# Tuning a nanobody against bacterial acylphosphatase

The target, a bacterial acylphosphatase: MNANAHVTIRIRGRVQGVLFRHAAKREAETLGITGFVRNESDGSVYIEAEGKRDALRTFTDWCRKGPMFARVDSVEIRNGTIKHFPDFRAS

The starting binder, a 117-residue nanobody: QLQLVESGGGLVQAGGSMRLSCAASGSLISIAAGWHRQAPGKQRELVAAISGSSTLYDDSVKGRFTISRDNTKNTVYLQMNSLKVEDTAVYYCARVVKLRGKRYVYWGQGTQVTVSS

A model of the two together, with the target as the first chain:
């Protein structure tokens, strides 16, 4: 079954104030991924993403690079439970 | 290396327009350009970026600001329309250069934009 999967992603580095959330939303929408992205008070970026396995792999590979002005130091990915997000939101 | 010369800032009334320019000289090829701004007491934040034909904007400026470039002049522009008092900040041009697999950011000295109501 080519079912949707859910991942949580935490991104650390110089990742806030570099339009990470907007870039992630654009990338997710291009890949057909739903979920959300937000800035965290500890300076990290937090994402929950749902989509097909291949799309999620492409998306998480993108997160390891980030937009051009970001410096990504680490990316932590965990599997999660499907929540059926209707779109991809940046907050 | 890469030298950035910014121009175009100043005082403008709310609702007005202003165009910032950032000319680059030197031998390094930039892979991306952007405009950051820093309001008093706030951190410097990227508001517009261009890489190849792709552009990216902060939501607070989307639809009002346009980043563009003229490759023949090695110049990047920020057209700012419908300016608000909240847009008051020092605006910094930045260029990203890739050297030996690493990304480096070169900064202009900044230009003040002040929007009066």
């Amino acid at each position: 079954m080519n079912a949707n999967a859910h991942v949580t992603i935490r991104i650390r580095g110089r990742v806030q104030g570099v339009l990470f959330r907007h870039a992630a939303k654009r990338e997710a929408e291009t890949l057909g991924i739903t979920g959300f992205v937000r800035n965290e008070s500890d300076g990290s970026v937090y994402i929950e993403a749902e989509g097909k396995r291949d799309a999620l792999r492409t998306f998480t590979d993108w997160c390891r690079k980030g937009p051009m002005f970001a410096r990504v130091d680490s990316v932590e990915i965990r599997n999660g439970t499907i929540k059926h997000f209707p779109d991809f939101r940046a907050s | 290396q890469l030298q950035l010369v910014e121009s175009g800032g100043g005082l403008v009334q709310a609702g007005g327009s202003m165009r910032l320019s950032c000319a680059a000289s030197g031998s390094l090829i930039s892979i991306a350009a952007g405009w950051h701004r820093q309001a008093p007491g706030k951190q410097r934040e990227l508001v517009a970026a261009i890489s190849g034909s792709s552009t990216l904007y902060d939501d607070s400026v989307k639809g009002r600001f346009t980043i563009s470039r003229d490759n023949t002049k090695n110049t990047v522009y920020l057209q700012m329309n419908s300016l608000k008092v909240e847009d008051t900040a020092v605006y910094y041009c930045a260029r990203v250069v890739k050297l030996r697999g690493k990304r480096y950011v070169y900064w202009g000295q900044g230009t003040q934009v002040t929007v009066s109501s």

The site combines loops and a helical surface. On one target loop, F69 is surrounded by binder H36, L46, A49, A94, V96 and V105, while M68 meets binder I31, A32 and R103. Binder L46 also lies along target loop residues G17, V18 and L19, and CDR2 reaches the target's helical H22, A23 and R26. Numbering is sequential along each chain and follows no antibody scheme.

All structures and binding effects here are computed predictions, so experiments might disagree. Each trial makes swaps in the incumbent, the best binder so far.

## Trial 1: A33M + A94F

With A33M + A94F, the binder is expected to bind far less tightly than the starting design. In CDR3, A94 rests against target F69, which A33 in CDR1 only grazes. Both replacements are much larger, so crowding around that ring is plausible, although the variant has no reliable bound structure to inspect. Neither swap is kept.

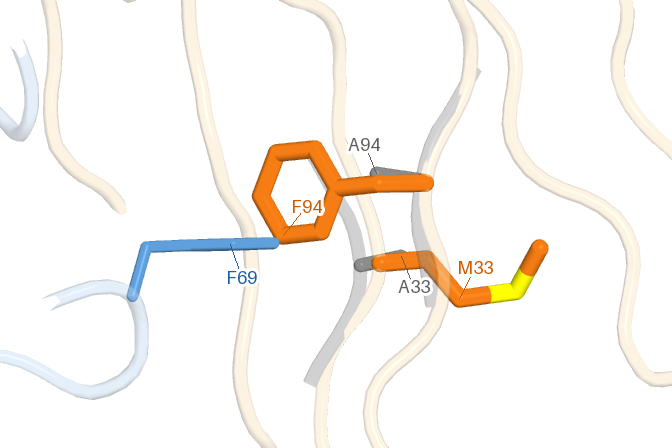
A94F + A33M near target F69, overlaid on the earlier pose, with old side chains gray, new ones orange and target residues blue. The close-ups each come from a single predicted structure, whose polar contacts are dashed; the text goes by what most predictions agree on, which may be fewer bonds.

## Trial 2: I31V + Y57H + R103M

I31V + Y57H + R103M leaves the predicted hold on the target much looser than the incumbent's. Binder I31 and R103 both touch target M68, and R103 hydrogen-bonds to the backbone of target P67. Valine shortens the first contact, and methionine's side chain cannot donate that bond. Binder Y57 only brushes target L19 and H22. Any of the three could contribute, and all are dropped.

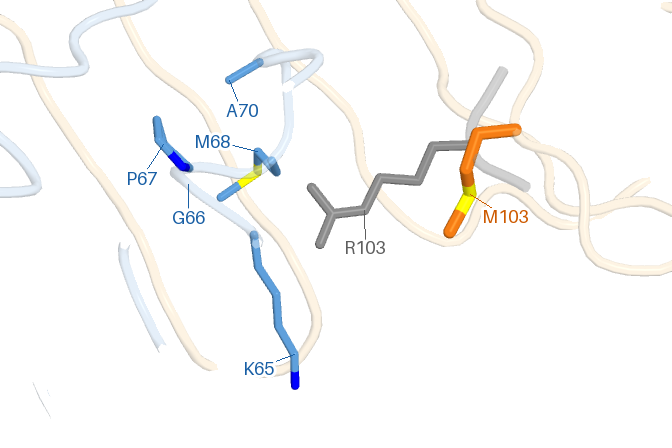
R103M beside target K65, G66, P67, M68 and A70.

## Trial 3: A49L + S51T

With the incumbent as the baseline, A49L + S51T raises predicted affinity. Both CDR2 positions keep their partners: L49 sits against target F69, and T51 skims target M68. Leucine may fill space beside the ring that alanine leaves empty, though the swaps are not separated here. The gain comes despite binder R103 losing its hydrogen bond to target P67. Both swaps carry forward.

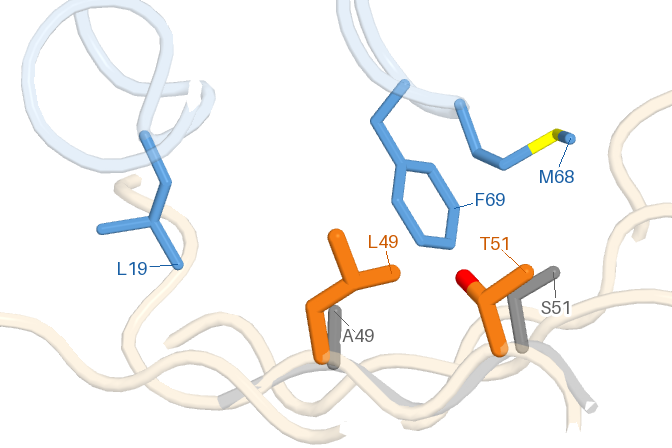
A49L + S51T with target L19, M68 and F69.

## Trial 4: A33Q + G34F

A33Q + G34F on the binder sends predicted binding far below the incumbent's. The small CDR1 residues being replaced lie at the fringe of target F69, and the variant cannot be placed with confidence. A light contact need not mean spare room: larger side chains may collide with the target or disturb the nanobody itself. The incumbent stays.

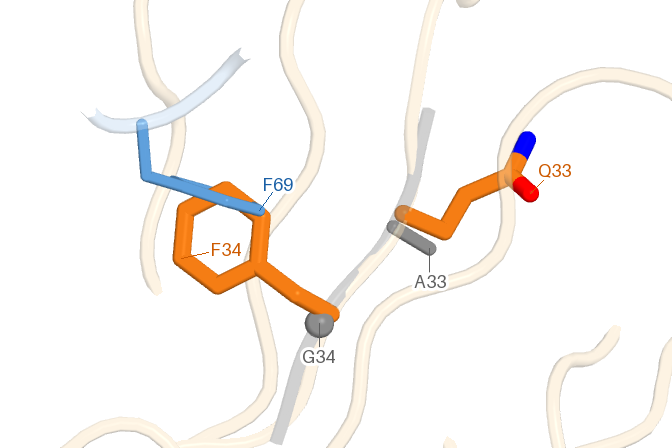
G34F + A33Q near target F69, overlaid on the earlier pose.

## Trial 5: L56I + Y57D + V96Y

For this target, the L56I + Y57D + V96Y variant is modelled as a far worse binder than the incumbent. Binder L56 lies across target L19, H22 and A23, while binder V96 touches target M68 and F69. The swaps move a branch point at 56, add a negative charge at 57 and introduce a large ring at 96. No dependable pose shows which matters, and none is kept.

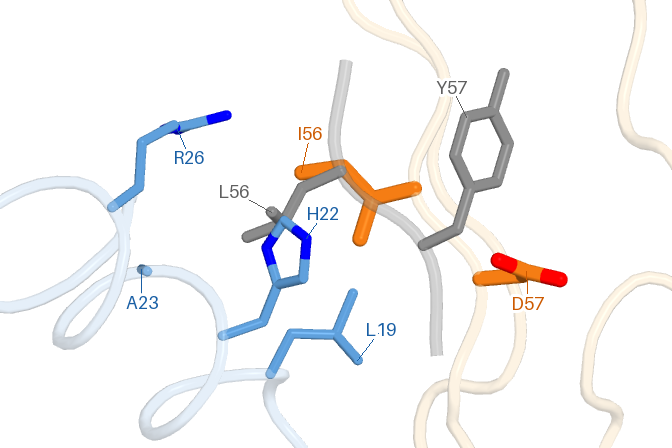
L56I + Y57D with target L19, H22, A23 and R26.

## Trial 6: T51W + L56Y

The thing to know about T51W + L56Y is that it greatly weakens the predicted interaction. In the incumbent, T51 has only a glancing contact with target M68, and L56 nestles against the target helix. Two large aromatics may keep these surfaces apart, though the new contacts are uncertain. Both swaps are discarded.

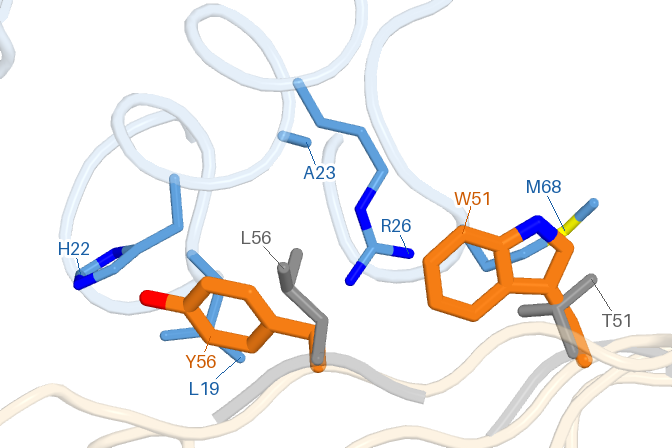
L56Y + T51W with target L19, H22, A23, R26 and M68, overlaid on the earlier pose.

## Trial 7: T55D + L56I + Y57T

With T55D + L56I + Y57T, the binder is expected to bind much less tightly than the incumbent, which stays. The hydrogen bond from binder T55 to target R26 uses the binder's backbone, so aspartate is not guaranteed a salt bridge there. L56I is shared with trial 5, hinting that leucine's shape matters, but both trials also replace Y57.

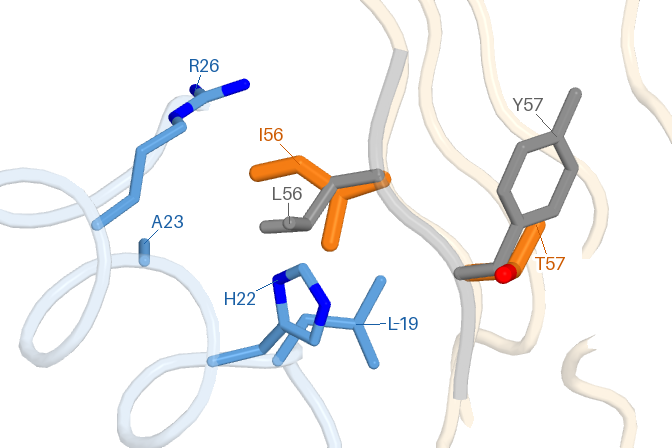
L56I + Y57T with target L19, H22, A23 and R26.

## Trial 8: V105I

V105I leaves the binder's computed hold tighter than the incumbent's. This CDR3 position presses against target F69 before and after. Isoleucine keeps valine's branching next to the backbone and adds one carbon, which probably makes a closer nonpolar fit around the ring. As the only swap, it earns the credit and joins the incumbent.

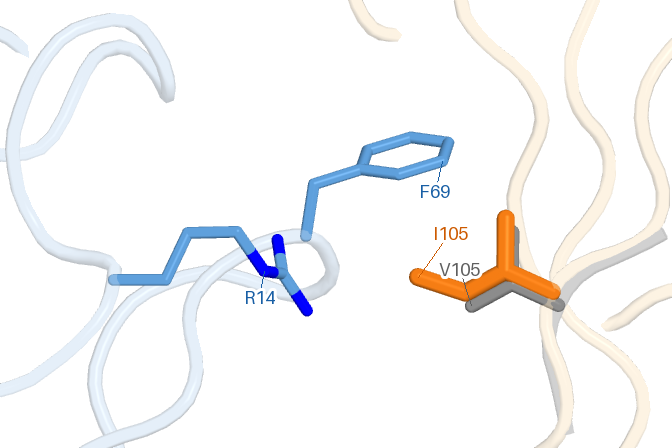
V105I with target R14 and F69.

## Trial 9: G34D + S54D

Taking the incumbent as the baseline, G34D + S54D sharply lowers predicted affinity. Binder S54 hydrogen-bonds to target R26 in the incumbent, so aspartate looks chemically reasonable there. G34D, however, puts a charge beside target F69, where shedding water could be costly. With no trustworthy pose, the two effects remain entangled. Neither swap is kept.

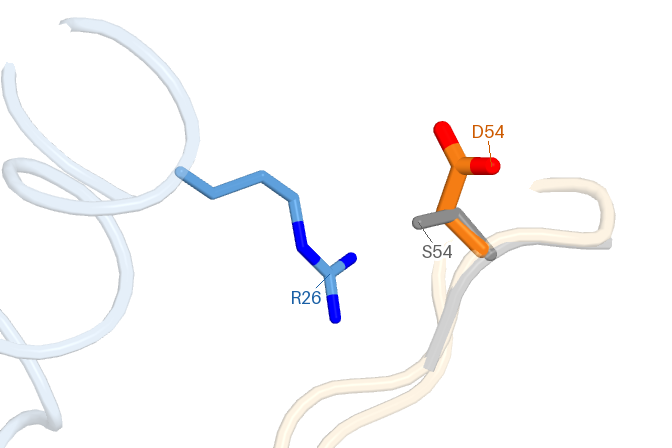
S54D near target R26, overlaid on the earlier pose.

## Trial 10: A94F

A94F on the binder takes predicted binding far below the incumbent's. This isolates one swap from trial 1 and shows that it is damaging without A33M. Alanine's methyl group already reaches target F69, so a phenyl ring probably takes space that the target's ring needs. A94 stays.

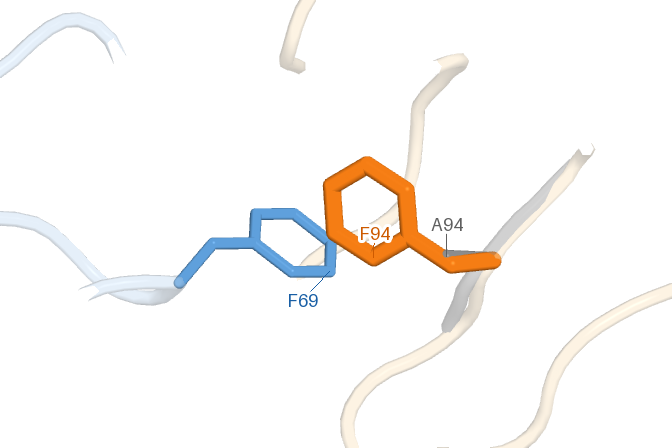
A94F near target F69, overlaid on the earlier pose.

## Trial 11: K98M + L99I + Y104E

Against this target, the K98M + L99I + Y104E variant is predicted to be a better binder than the incumbent. None of these CDR3 positions touches the target consistently, before or after, so their own contacts do not explain it. Elsewhere, binder T51 settles against target M68, and binder R103 gains contact with target K65 and a hydrogen bond to the backbone of target G66. A shift in the CDR3 loop may be responsible. All three carry forward.

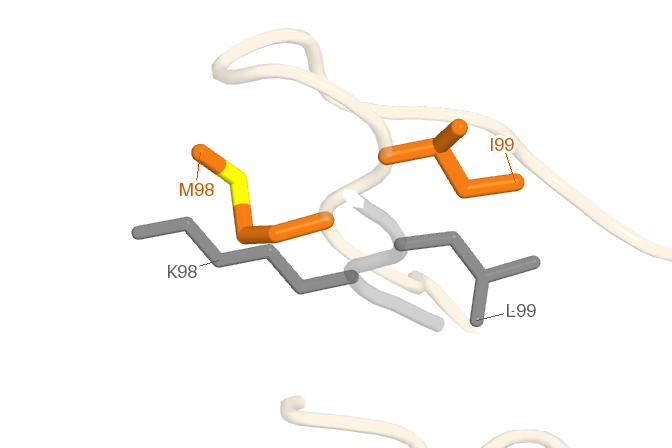
K98M + L99I, with no target residue close enough to draw.

## Trial 12: I31V + R103M

The thing to know about I31V + R103M is that it severely weakens the modelled interaction. The incumbent's R103 now hydrogen-bonds to the target backbone at K65, G66 and P67, and leans on target K65 and M68. Methionine cannot reproduce those bonds, making it the likelier cause, though I31V may also loosen the contact with M68. This pair from trial 2 is harmful even without Y57H, and is dropped again.

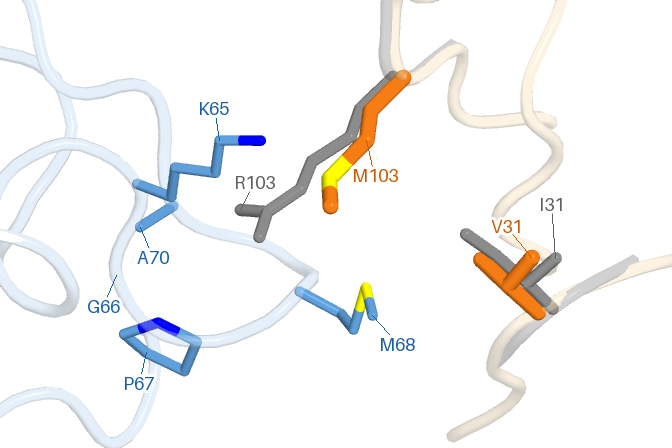
R103M + I31V with target K65, G66, P67, M68 and A70, overlaid on the earlier pose.

## Trial 13: Y57R

With Y57R, the binder is expected to bind less tightly than the incumbent. Tyrosine and arginine alike only brush target L19 and H22, so the contacts offer no clear explanation. The aromatic ring may help support CDR2 in a way that a flexible, charged chain cannot. Y57 stays.

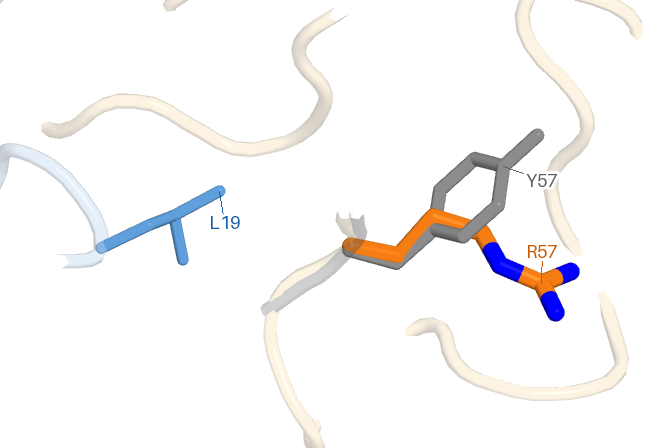
Y57R beside target L19.

## Trial 14: A33S + L49A

A33S + L49A leaves the predicted hold looser than the incumbent's. Binder position 33 still grazes target F69, and position 49 still touches it, but with a smaller side chain. Undoing the leucine from trial 3 may reopen a gap, although this pair alone cannot exclude an effect of serine. Neither swap is kept.

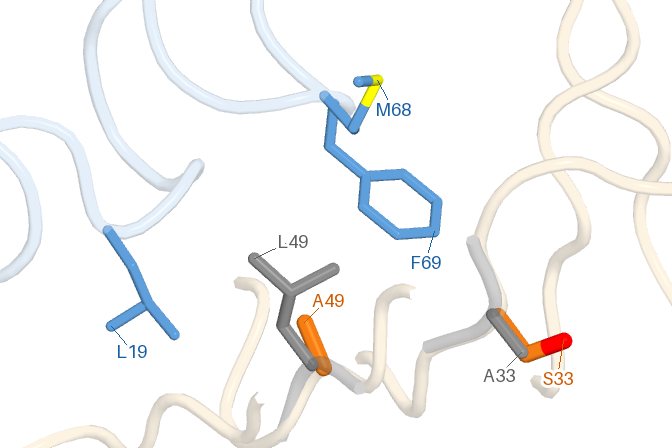
L49A + A33S with target L19, M68 and F69.

## Trial 15: L49F + R103S

Relative to the incumbent, L49F + R103S greatly lowers computed affinity. Phenylalanine may be too bulky where leucine meets target F69, and serine is probably too short to replace arginine's bonds along the target backbone. The variant has no convincing bound arrangement, and either swap could be responsible. Both are dropped.

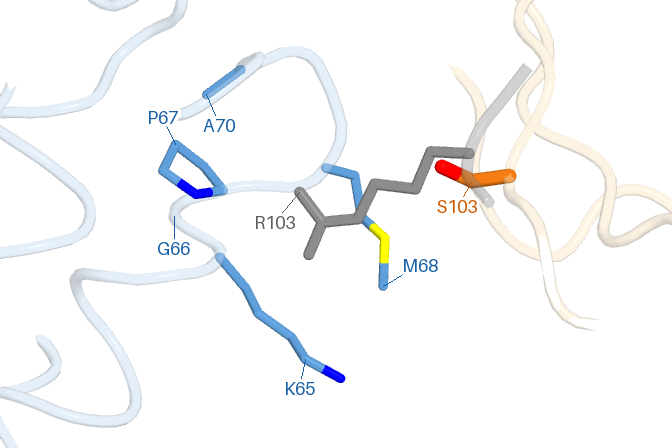
R103S with target K65, G66, P67, M68 and A70, overlaid on the earlier pose.

## Trial 16: D58T + V96M

D58T + V96M on the binder brings predicted binding steeply down from the incumbent's. Binder D58 now only skirts target L19 and H22, whereas V96 fits against target M68 and F69. As in trial 5, a larger residue at 96 may crowd that loop, but it is again accompanied by another change. The incumbent stays.

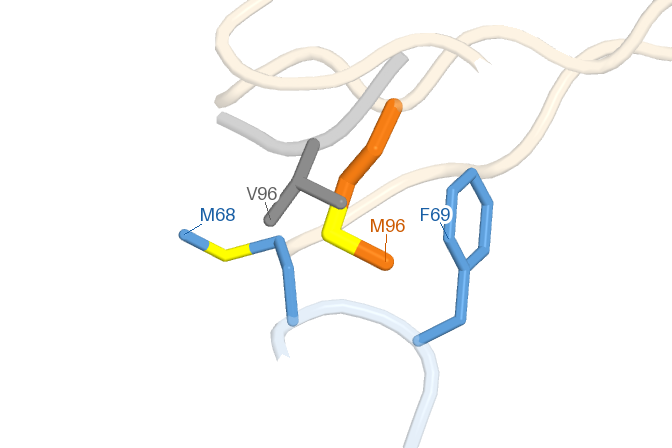
V96M with target M68 and F69.

## Trial 17: A33S

For this target, the A33S variant is predicted to be about as good a binder as the incumbent. Serine, like alanine, is small and only just reaches target F69. This points to L49A as the source of the loss in trial 14. With no clear gain, A33 stays.

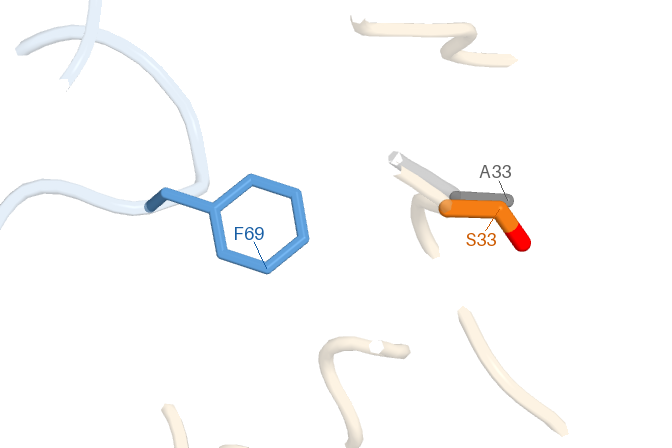
A33S beside target F69.

## What this target wants

The best design carries A49L + S51T + K98M + L99I + Y104E + V105I. It is predicted to bind far better than the start, with moderate confidence in its modelled interface.

Its sequence: QLQLVESGGGLVQAGGSMRLSCAASGSLISIAAGWHRQAPGKQRELVALITGSSTLYDDSVKGRFTISRDNTKNTVYLQMNSLKVEDTAVYYCARVVMIRGKREIYWGQGTQVTVSS

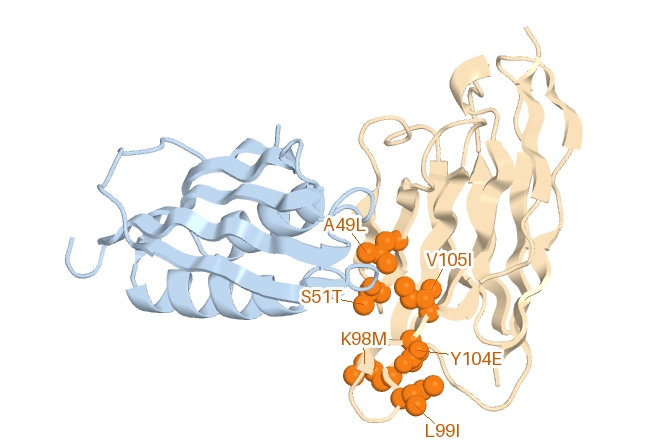
The final complex, with the target pale blue, the binder pale orange and side chains that differ from the start as orange spheres.

The predictions favor a close-fitting, mostly nonpolar pocket for target F69, formed by binder H36, L46, L49, A94, V96 and I105. They prefer leucine to alanine at 49, isoleucine to valine at 105, and alanine to phenylalanine at 94. Alanine or serine suits 33. Variants adding bulk or charge at 33, 34 or 96 otherwise fare badly, though always with several swaps at once.

Next door, binder I31, A32 and T51 cover target M68, and 103 appears to need arginine's reach and hydrogen-bond donors for the target backbone. Toward the helix, the favored binder keeps leucine at 56 and tyrosine at 57, with S54 and T55 bonding to target R26 and D59 to target H22. Binder L46 adds a backbone hydrogen bond to target G17.

Overall, the predictions favor modest aliphatic growth around target F69 and leave room for changes at CDR3 positions off the interface. They argue against overfilling the pocket or giving up binder R103.